# Designing a minibinder against an SMI1-KNR4 cell-wall protein

The target is an SMI1-KNR4 cell-wall protein from Pseudomonadota.

Target sequence: MNAKEFKERILEILEPIDSSLFQAIRAQAASDSDIAAVEASTGIQLPDYIRGFVNSEGNCNGLATFAREEVWPAPKEFEIGPAWTFYRGVTLLGVPVSDLPDWASIPCAYEQLVDFGVSDILPLIKVWGDGGRLWGVNASGSTVLVLDGEVTVLDVAISDVYAEQITELAQRQKNMAERLAN

Starting binder: SNDPRVKFLKKGLESAKKLIKENPEQFKSEEGKAIKEAVEELLKKGDYTLKAEYVLVLVMPQLFKDKNKF

The predicted pose of the binder on its target:
């Protein structure tokens, strides 16, 4: 899958998302030097489809989708329910640029993997509020899930993980709305 | 502790405090002020839990509030 096909797939996955309930945001496009810095700091070369996604061609650097504050209740000292109330967004991790928060960046997520003793995995997808789950690709280009240092190889493309997590995000908002109505 | 999740959240909150200081216009609303106070309170208490992750998620749309959204 080339960068154009990858971007088209990602936007196709986002198209049915209800913009009255969710918002998508992105950072500025990454330059070649921004990408080179990530490759130097991680020792991992970005796949061509990621490079083209985050640069001025794809213009999707750090694409994050999450529930709007107006439709997602704020937690009150764990009064409204446990971990599921914190599952609020899906991020395609970005290359550092001036308006990308560090905690949404590839090198910050990579640093966390290294702290768990995991190396040579490029982190690409983070779900917020689901306790340290990261998805990425290994050296052979296979999709992996990393949970607290445990690596599981998945028999799907990274774009299929994104589709699944966007679907899960929408389903969790629907489930929460039903719980609050009752 | 040396928990990698705690290290990540602490670094994230420190970065969020810097970003808020560097982008004051994006955090002048009542919501933005509340988020700034939450970041500062969590750092003061050393509270690096799911609450910290939640606050980091809230910083993101405030930072982009006056910029083009996707």
């Amino acid at each position: 899958m080339n960068a154009k096909e990858f971007k088209e797939r990602i936007l196709e996955i986002l198209e049915p998302i209800d913009s009255s309930l969710f918002q998508a945001i992105r950072a500025q496009a990454a330059s070649d030097s921004d990408i080179a810095a990530v490759e130097a700091s991680t020792g991992i070369q970005l796949p061509d489809y990621i490079r083209g996604f985050v640069n001025s061609e794809g213009n999707c650097n750090g694409l994050a989708t999450f529930a709007r504050e107006e439709v997602w209740p704020a937690p009150k000292e764990f009064e409204i329910g446990p971990a599921w109330t914190f599952y609020r967004g899906v991020t395609l991790l970005g290359v550092p640029v001036s308006d990308l928060p560090d905690w949404a960046s590839i090198p910050c997520a990579y640093e966390q993997l290294v702290d768990f003793g995991v190396s040579d995995i490029l982190p690409l997808i983070k779900v917020w509020g689901d306790g340290g789950r990261l998805w990425g690709v290994n050296a052979s280009g296979s999709t992996v899930l990393v949970l607290d240092g445990e690596v599981t190889v998945l028999d799907v493309a990274i774009s299929d993980v994104y589709a699944e997590q966007i679907t899960e995000l929408a389903q969790r908002q629907k489930n929460m709305a039903e719980r609050l109505a009752n | 502790s040396n928990d990698p999740r705690v290290k990540f959240l602490k670094k994230g909150l420190e970065s969020a405090k810097k970003l808020i200081k560097e982008n004051p216009e994006q955090f002048k609303s009542e919501e933005g002020k509340a988020i700034k106070e939450a970041v500062e309170e969590l750092l003061k208490k050393g509270d690096y839990t799911l609450k910290a992750e939640y606050v980091l998620v809230l910083v993101m749309p405030q930072l982009f509030k006056d910029k083009n959204k996707f």

Nothing here was measured in the lab: all structures and binding effects are computational predictions.

## Y54→R and L56→I

This mutant changes two residues in the binder's fourth helix. Y54 packs against the target's F86 and R88, while L56 lies against the target's W103 and hydrogen-bonds to it through the backbone. The double change is predicted to hurt binding badly, so the starting design remains the baseline.

The binder shifts position. R54 keeps only the F86 contact, and I56 still touches W103 but loses the hydrogen bond. The binder's first helix also gives up polar links to the target's D102 and D148. An arginine may sit poorly near the target's positively charged R88, but this mutant cannot divide the blame between its substitutions.

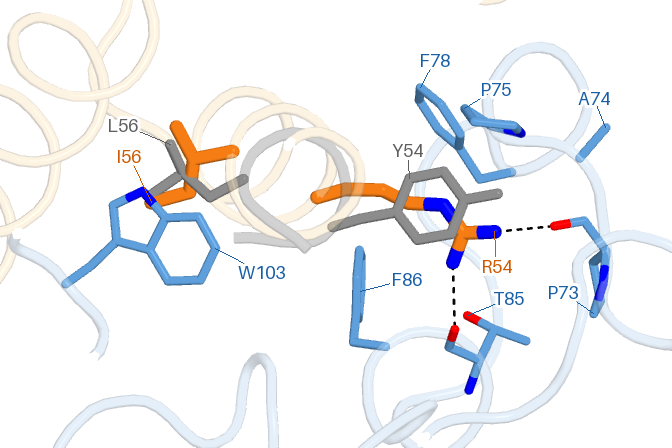
Y54→R and L56→I, with old side chains in gray, new ones in orange and target residues, including P75, F86 and W103, in blue. These views use one predicted model apiece and draw its polar contacts as dashes; a bond that most other predictions lack is treated as absent in the text.

## M60→W

Binder M60, also in the fourth helix, rests against the target's I25, F66, W103 and A104. The M60→W variant is predicted to bind the target better than the baseline, and it becomes the new baseline.

W60 keeps I25, F66 and A104 and extends to the target's A64, T91, L100 and P101. Further along, binder N68 forms a backbone hydrogen bond with target R26. The broad indole ring probably fills this mostly nonpolar pocket more completely than a slender methionine can.

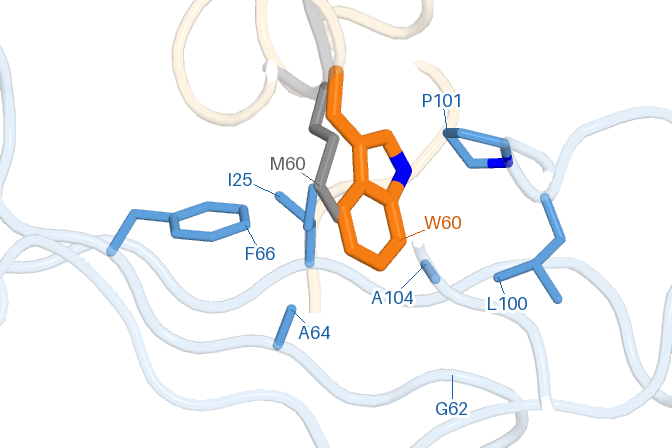
M60→W among the target's I25, A64, F66, L100, P101 and A104.

## A34→S and L50→F

Binder A34, in the third helix, has no lasting contact with the target. L50, in the fourth, packs against the target's F86 and G129. In the model, this variant looks like neither a better nor a worse binder than the baseline, which stays as it is.

S34 remains out of contact, and F50 touches the same residues as the leucine. The ring seems to fit without finding much extra surface to bury.

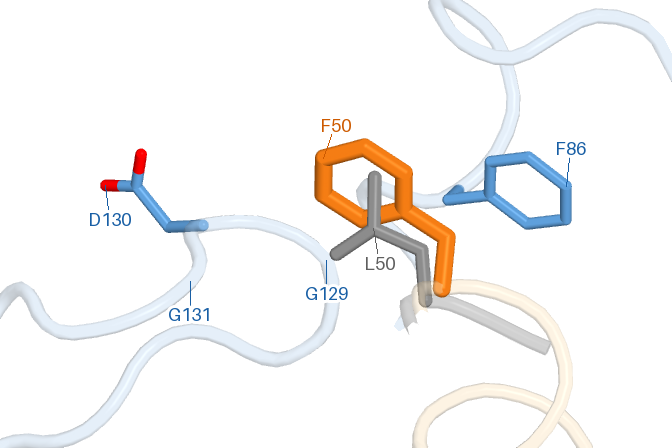
L50→F beside the target's F86 and G129–G131.

## L50→A

Here the same binder leucine, which touches target F86 and G129, is shortened to alanine. The change is predicted to be neutral for binding and is not kept.

A50 still reaches F86. It loses G129, but binder E53 now packs there and hydrogen-bonds to the backbone of target D130. With both larger and smaller side chains tolerated, size at position 50 appears to matter little.

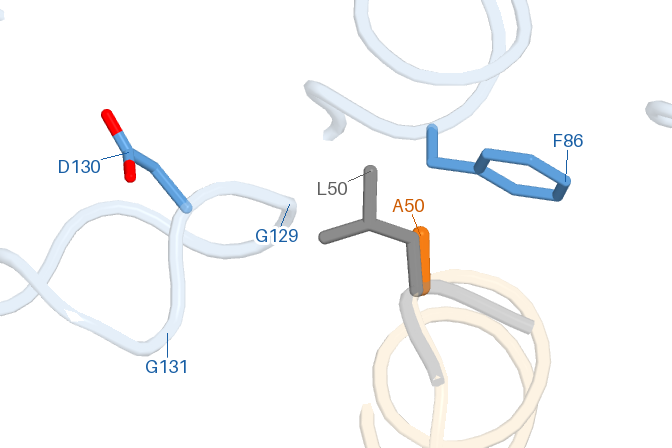
L50→A next to the target's F86 and G129–G131.

## Y54→E

In the current baseline, binder Y54 packs against the target's E69, P75, F86 and R88 and hydrogen-bonds to E69. The Y54→E variant is expected to bind the target far more weakly than the baseline and is discarded.

E54 loses all those partners, instead touching the target's I80 and T85 and hydrogen-bonding to T85. Repulsion from E69 could contribute, but the earlier mutant with the opposite charge here also fared badly. The likelier common cause is losing a ring that both covers nonpolar surface and presents a hydroxyl.

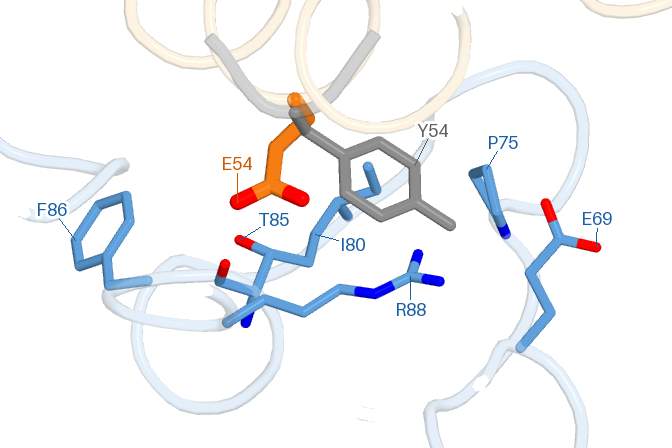
Y54→E with the target's E69, P75, I80, T85, F86 and R88.

## A16→N

A16, in the binder's first helix, sits against the target's W103. Computationally, A16→N looks like a much worse binder than the baseline, so the alanine stays.

N16 forms a hydrogen bond to W103, but binder S15 and L19 both stop packing on that residue. The larger, polar side chain probably disturbs a snug fit around the tryptophan, costing more than the new bond repays.

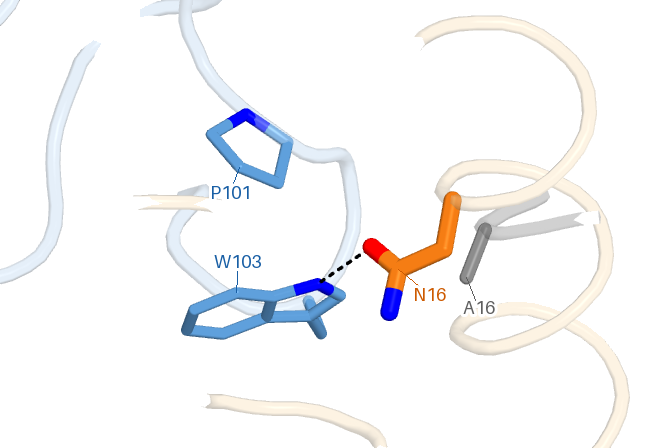
A16→N near the target's P101 and W103.

## V55→I

Binder V55 lies in the fourth helix but makes no persistent contact with the target. The V55→I change is computed to be neutral for binding, and the baseline is unchanged.

I55 does not engage the target either, and the other contacts hold. The extra carbon apparently has nothing on the target to pack against.

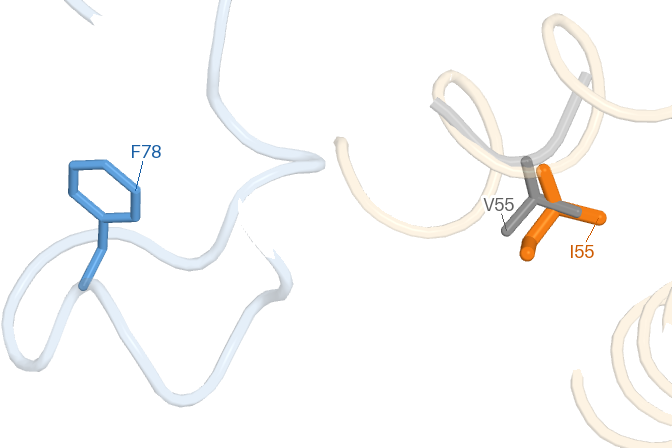
V55→I with the target's F78.

## P4→I

P4, in the binder's first helix, packs against the target's D115 and F116. The P4→I variant is predicted to bind far worse than the baseline and is dropped.

I4 touches the same residues, although binder R5 slips off target F116 and binder Y54 no longer packs on target E69. These modest changes do not explain so large an effect. Proline's rigid ring may help set the start of the helix, but that is conjecture.

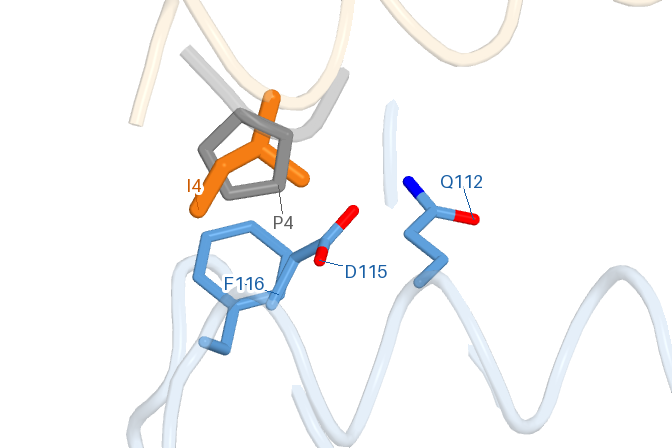
P4→I beside the target's Q112, D115 and F116.

## L56→A

Binder L56 has both a packing contact and a backbone hydrogen bond with target W103. With alanine here, the design looks like a much weaker binder in the predictions, so the baseline stands.

A56 only grazes W103, and the hydrogen bond is gone. Binder L19 also loses its contact with W103. The leucine side chain probably helps hold the tryptophan where the backbone can bond to it.

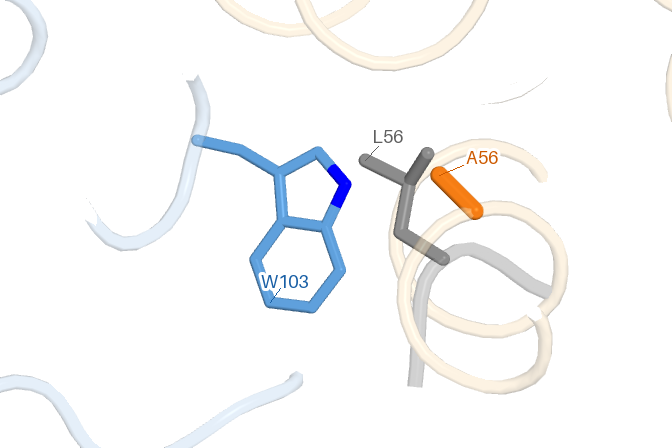
L56→A next to the target's W103.

## L56→I

This mutant replaces the binder leucine that contacts target W103 with its isomer, this time with no accompanying substitution. The change is predicted to hurt binding severely and is not carried forward.

I56 packs on W103 but again lacks the backbone hydrogen bond, and binder Y54 loses contact with target E69. Matching size and hydrophobicity is evidently not enough. Isoleucine branches closer to the backbone, which may spoil the local geometry. This substitution alone could account for the poor showing of the first mutant.

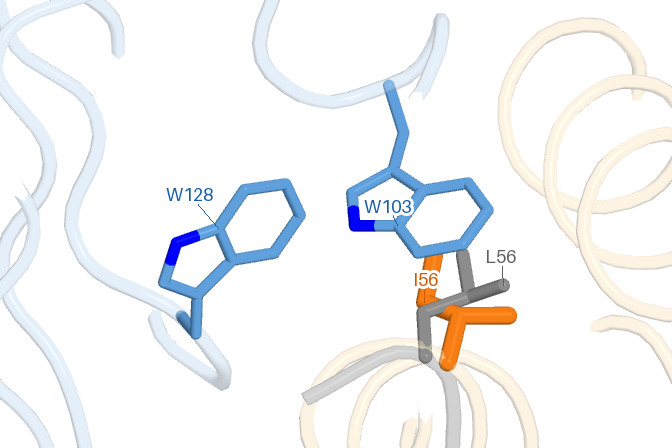
L56→I with the target's W103 and W128.

## A34→Q and N68→S

Binder A34 is out of contact with the target. N68, at the end of the fourth helix, packs on target R26 and hydrogen-bonds to its backbone and to target D99. The variant is modelled as binding about as well as the baseline, and neither substitution is kept.

Neither Q34 nor S68 makes a steady contact. Binder F70 also loses its backbone hydrogen bond to target A24 and its packing on I25, while binder F64 picks up I25. The polar links around N68 may simply be worth little, as is common where water competes for them.

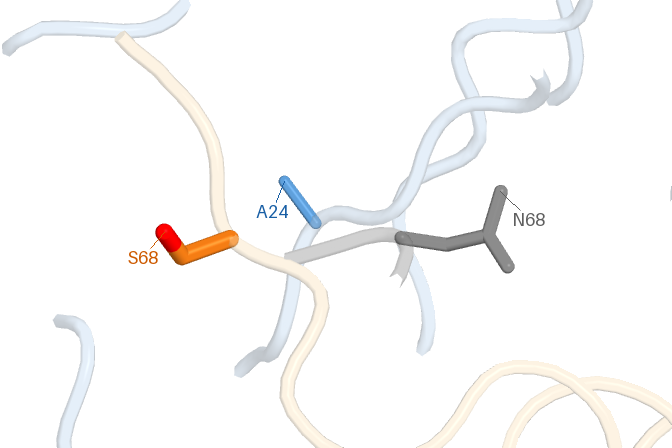
N68→S near the target's A24, with the old binder overlaid on the new pose.

## G12→E and Y54→Q

G12, in the binder's first helix, just brushes target W103. Binder Y54 contacts the target's E69, P75, F86 and R88. This variant looks like a far worse binder than the baseline in the calculations and is set aside.

No reliable binding pose emerges, so the new contacts cannot be interpreted. Glutamate could crowd W103, and glutamine lacks the tyrosine's ring. Either or both might be responsible.

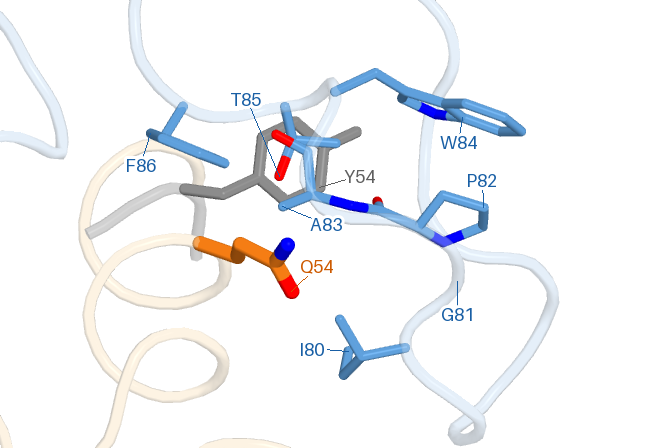
Y54→Q with the target's I80–F86 stretch.

## K11→R and E53→P

Binder K11, in the first helix, forms a salt bridge with target E111. Binder E53, in the fourth, forms one with target K126, packs on W128 and hydrogen-bonds to the backbone of G129. Together the changes are expected to hurt binding greatly, so the baseline is retained.

The binder shifts. R11 keeps E111, adds a salt bridge to target D102 and touches C108. P53 loses all the glutamate's partners and contacts only target F86. Proline is the likelier culprit, since it removes a charge pair and tends to disrupt helices, though neither substitution is tested alone.

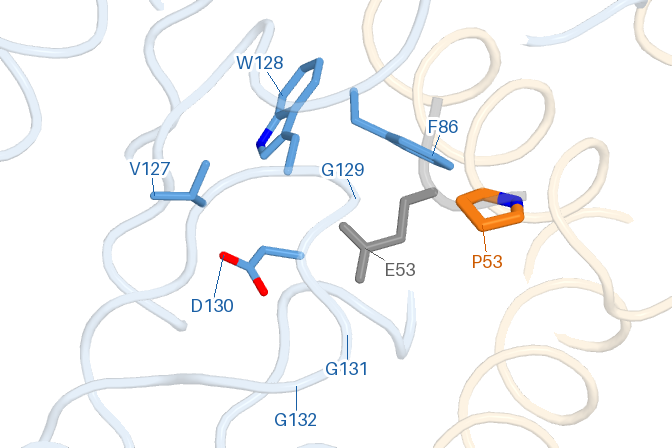
E53→P with the target's F86 and V127–G132.

## P61→R

P61, within the binder's fourth helix, packs against the target's Q23 and F66. The P61→R variant is predicted to be a better binder than the baseline and takes its place.

R61 keeps F66, hydrogen-bonds to target Q23 and the backbone of A67, and forms a salt bridge with target E69. Neighboring binder W60 trades target L100 for W103 and W128. Arginine seems well suited here, with a stem that can lie against an aromatic ring and a charged tip that reaches an acid. Removing a proline from the helix may also help.

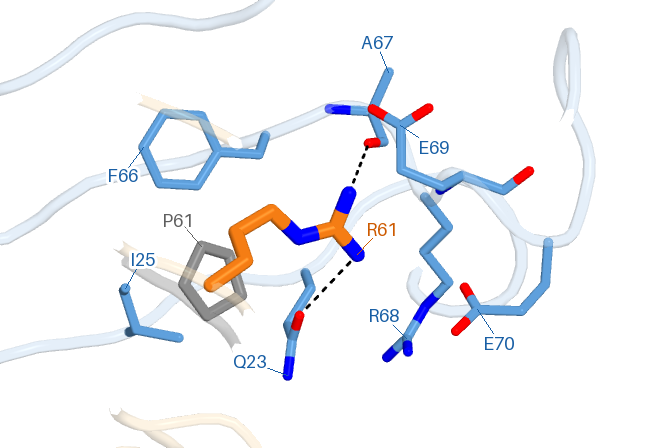
P61→R among the target's Q23, F66, A67 and E69.

## L56→K

On the new baseline, binder L56 still packs on target W103 and hydrogen-bonds to it through the backbone. The L56→K model looks like a much poorer binder, so leucine is retained.

K56 touches W103 without the hydrogen bond. Binder V57 and L58 also lose contact with target R88 and E69, respectively. Every replacement tried at position 56 loses that same bond, suggesting that leucine's particular shape supports it.

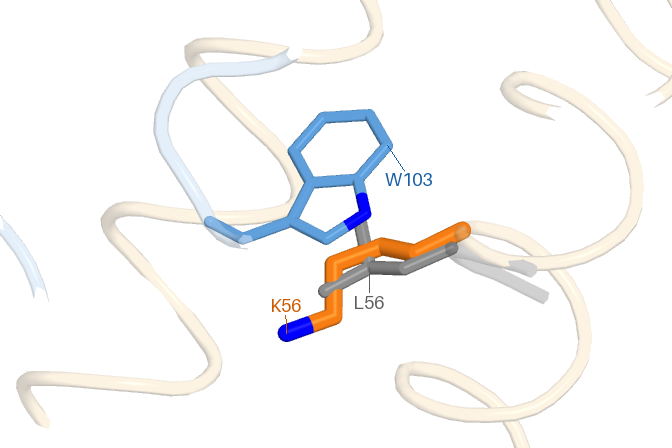
L56→K beside the target's W103.

## K65→E and F70→L

K65, in the binder's fourth helix, makes only glancing contact with target Q23. F70, the binder's last residue, packs against the target's L11, A24, R26, C60 and L63. The paired change is predicted to help binding, and both substitutions are kept.

E65 packs on the target's Q23 and I25. L70 gives up L11 and C60 but retains A24, R26 and L63, with a backbone hydrogen bond to A24. Binder K69 also meets target Q23, and binder N68 hydrogen-bonds to target D99. The binder's tail may settle more comfortably along this target strand, but the gain cannot be assigned to either substitution.

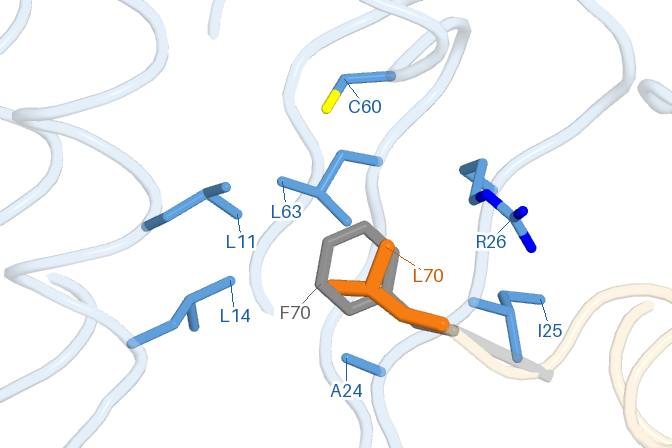
F70→L with the target's L11, A24, R26, C60 and L63.

## The final design

The best design carries M60→W, P61→R, K65→E and F70→L. It is predicted to bind far better than the starting binder, and its interface is modelled with confidence.

Final binder: SNDPRVKFLKKGLESAKKLIKENPEQFKSEEGKAIKEAVEELLKKGDYTLKAEYVLVLVWRQLFEDKNKL

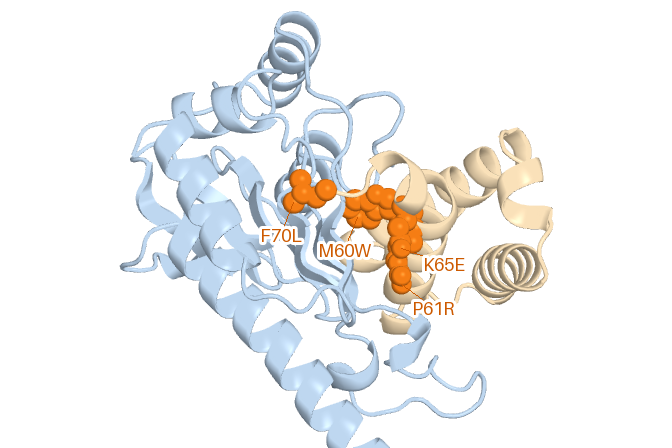
The whole final complex, with the target in pale blue, the binder in pale orange and side chains that differ from the start as orange spheres.

## What this target wants from a binder

The predictions favor a close, largely nonpolar fit around target W103, supplied by binder F8, A16, L19, L56, V59 and W60. Position 16 does better small and nonpolar, and position 56 prefers leucine to alanine, isoleucine or lysine. Position 60 benefits from a large aromatic side chain in the pocket by target I25, F66 and A104.

They also favor tyrosine at binder position 54, against target P75, F86 and R88, and arginine at 61, with both reaching target E69. Binder P4 is best left alone, and E53 is worth keeping opposite target K126, although its evidence comes from a double mutant. E65 and L70 are favored as a pair. Binder positions 34, 50, 55 and 68 tolerate the substitutions tried, with no predicted gain.

The models argue against swapping the ring at 54 for a charged or flexible polar side chain, putting proline at 53, or gaining a hydrogen bond at the expense of packing around target W103.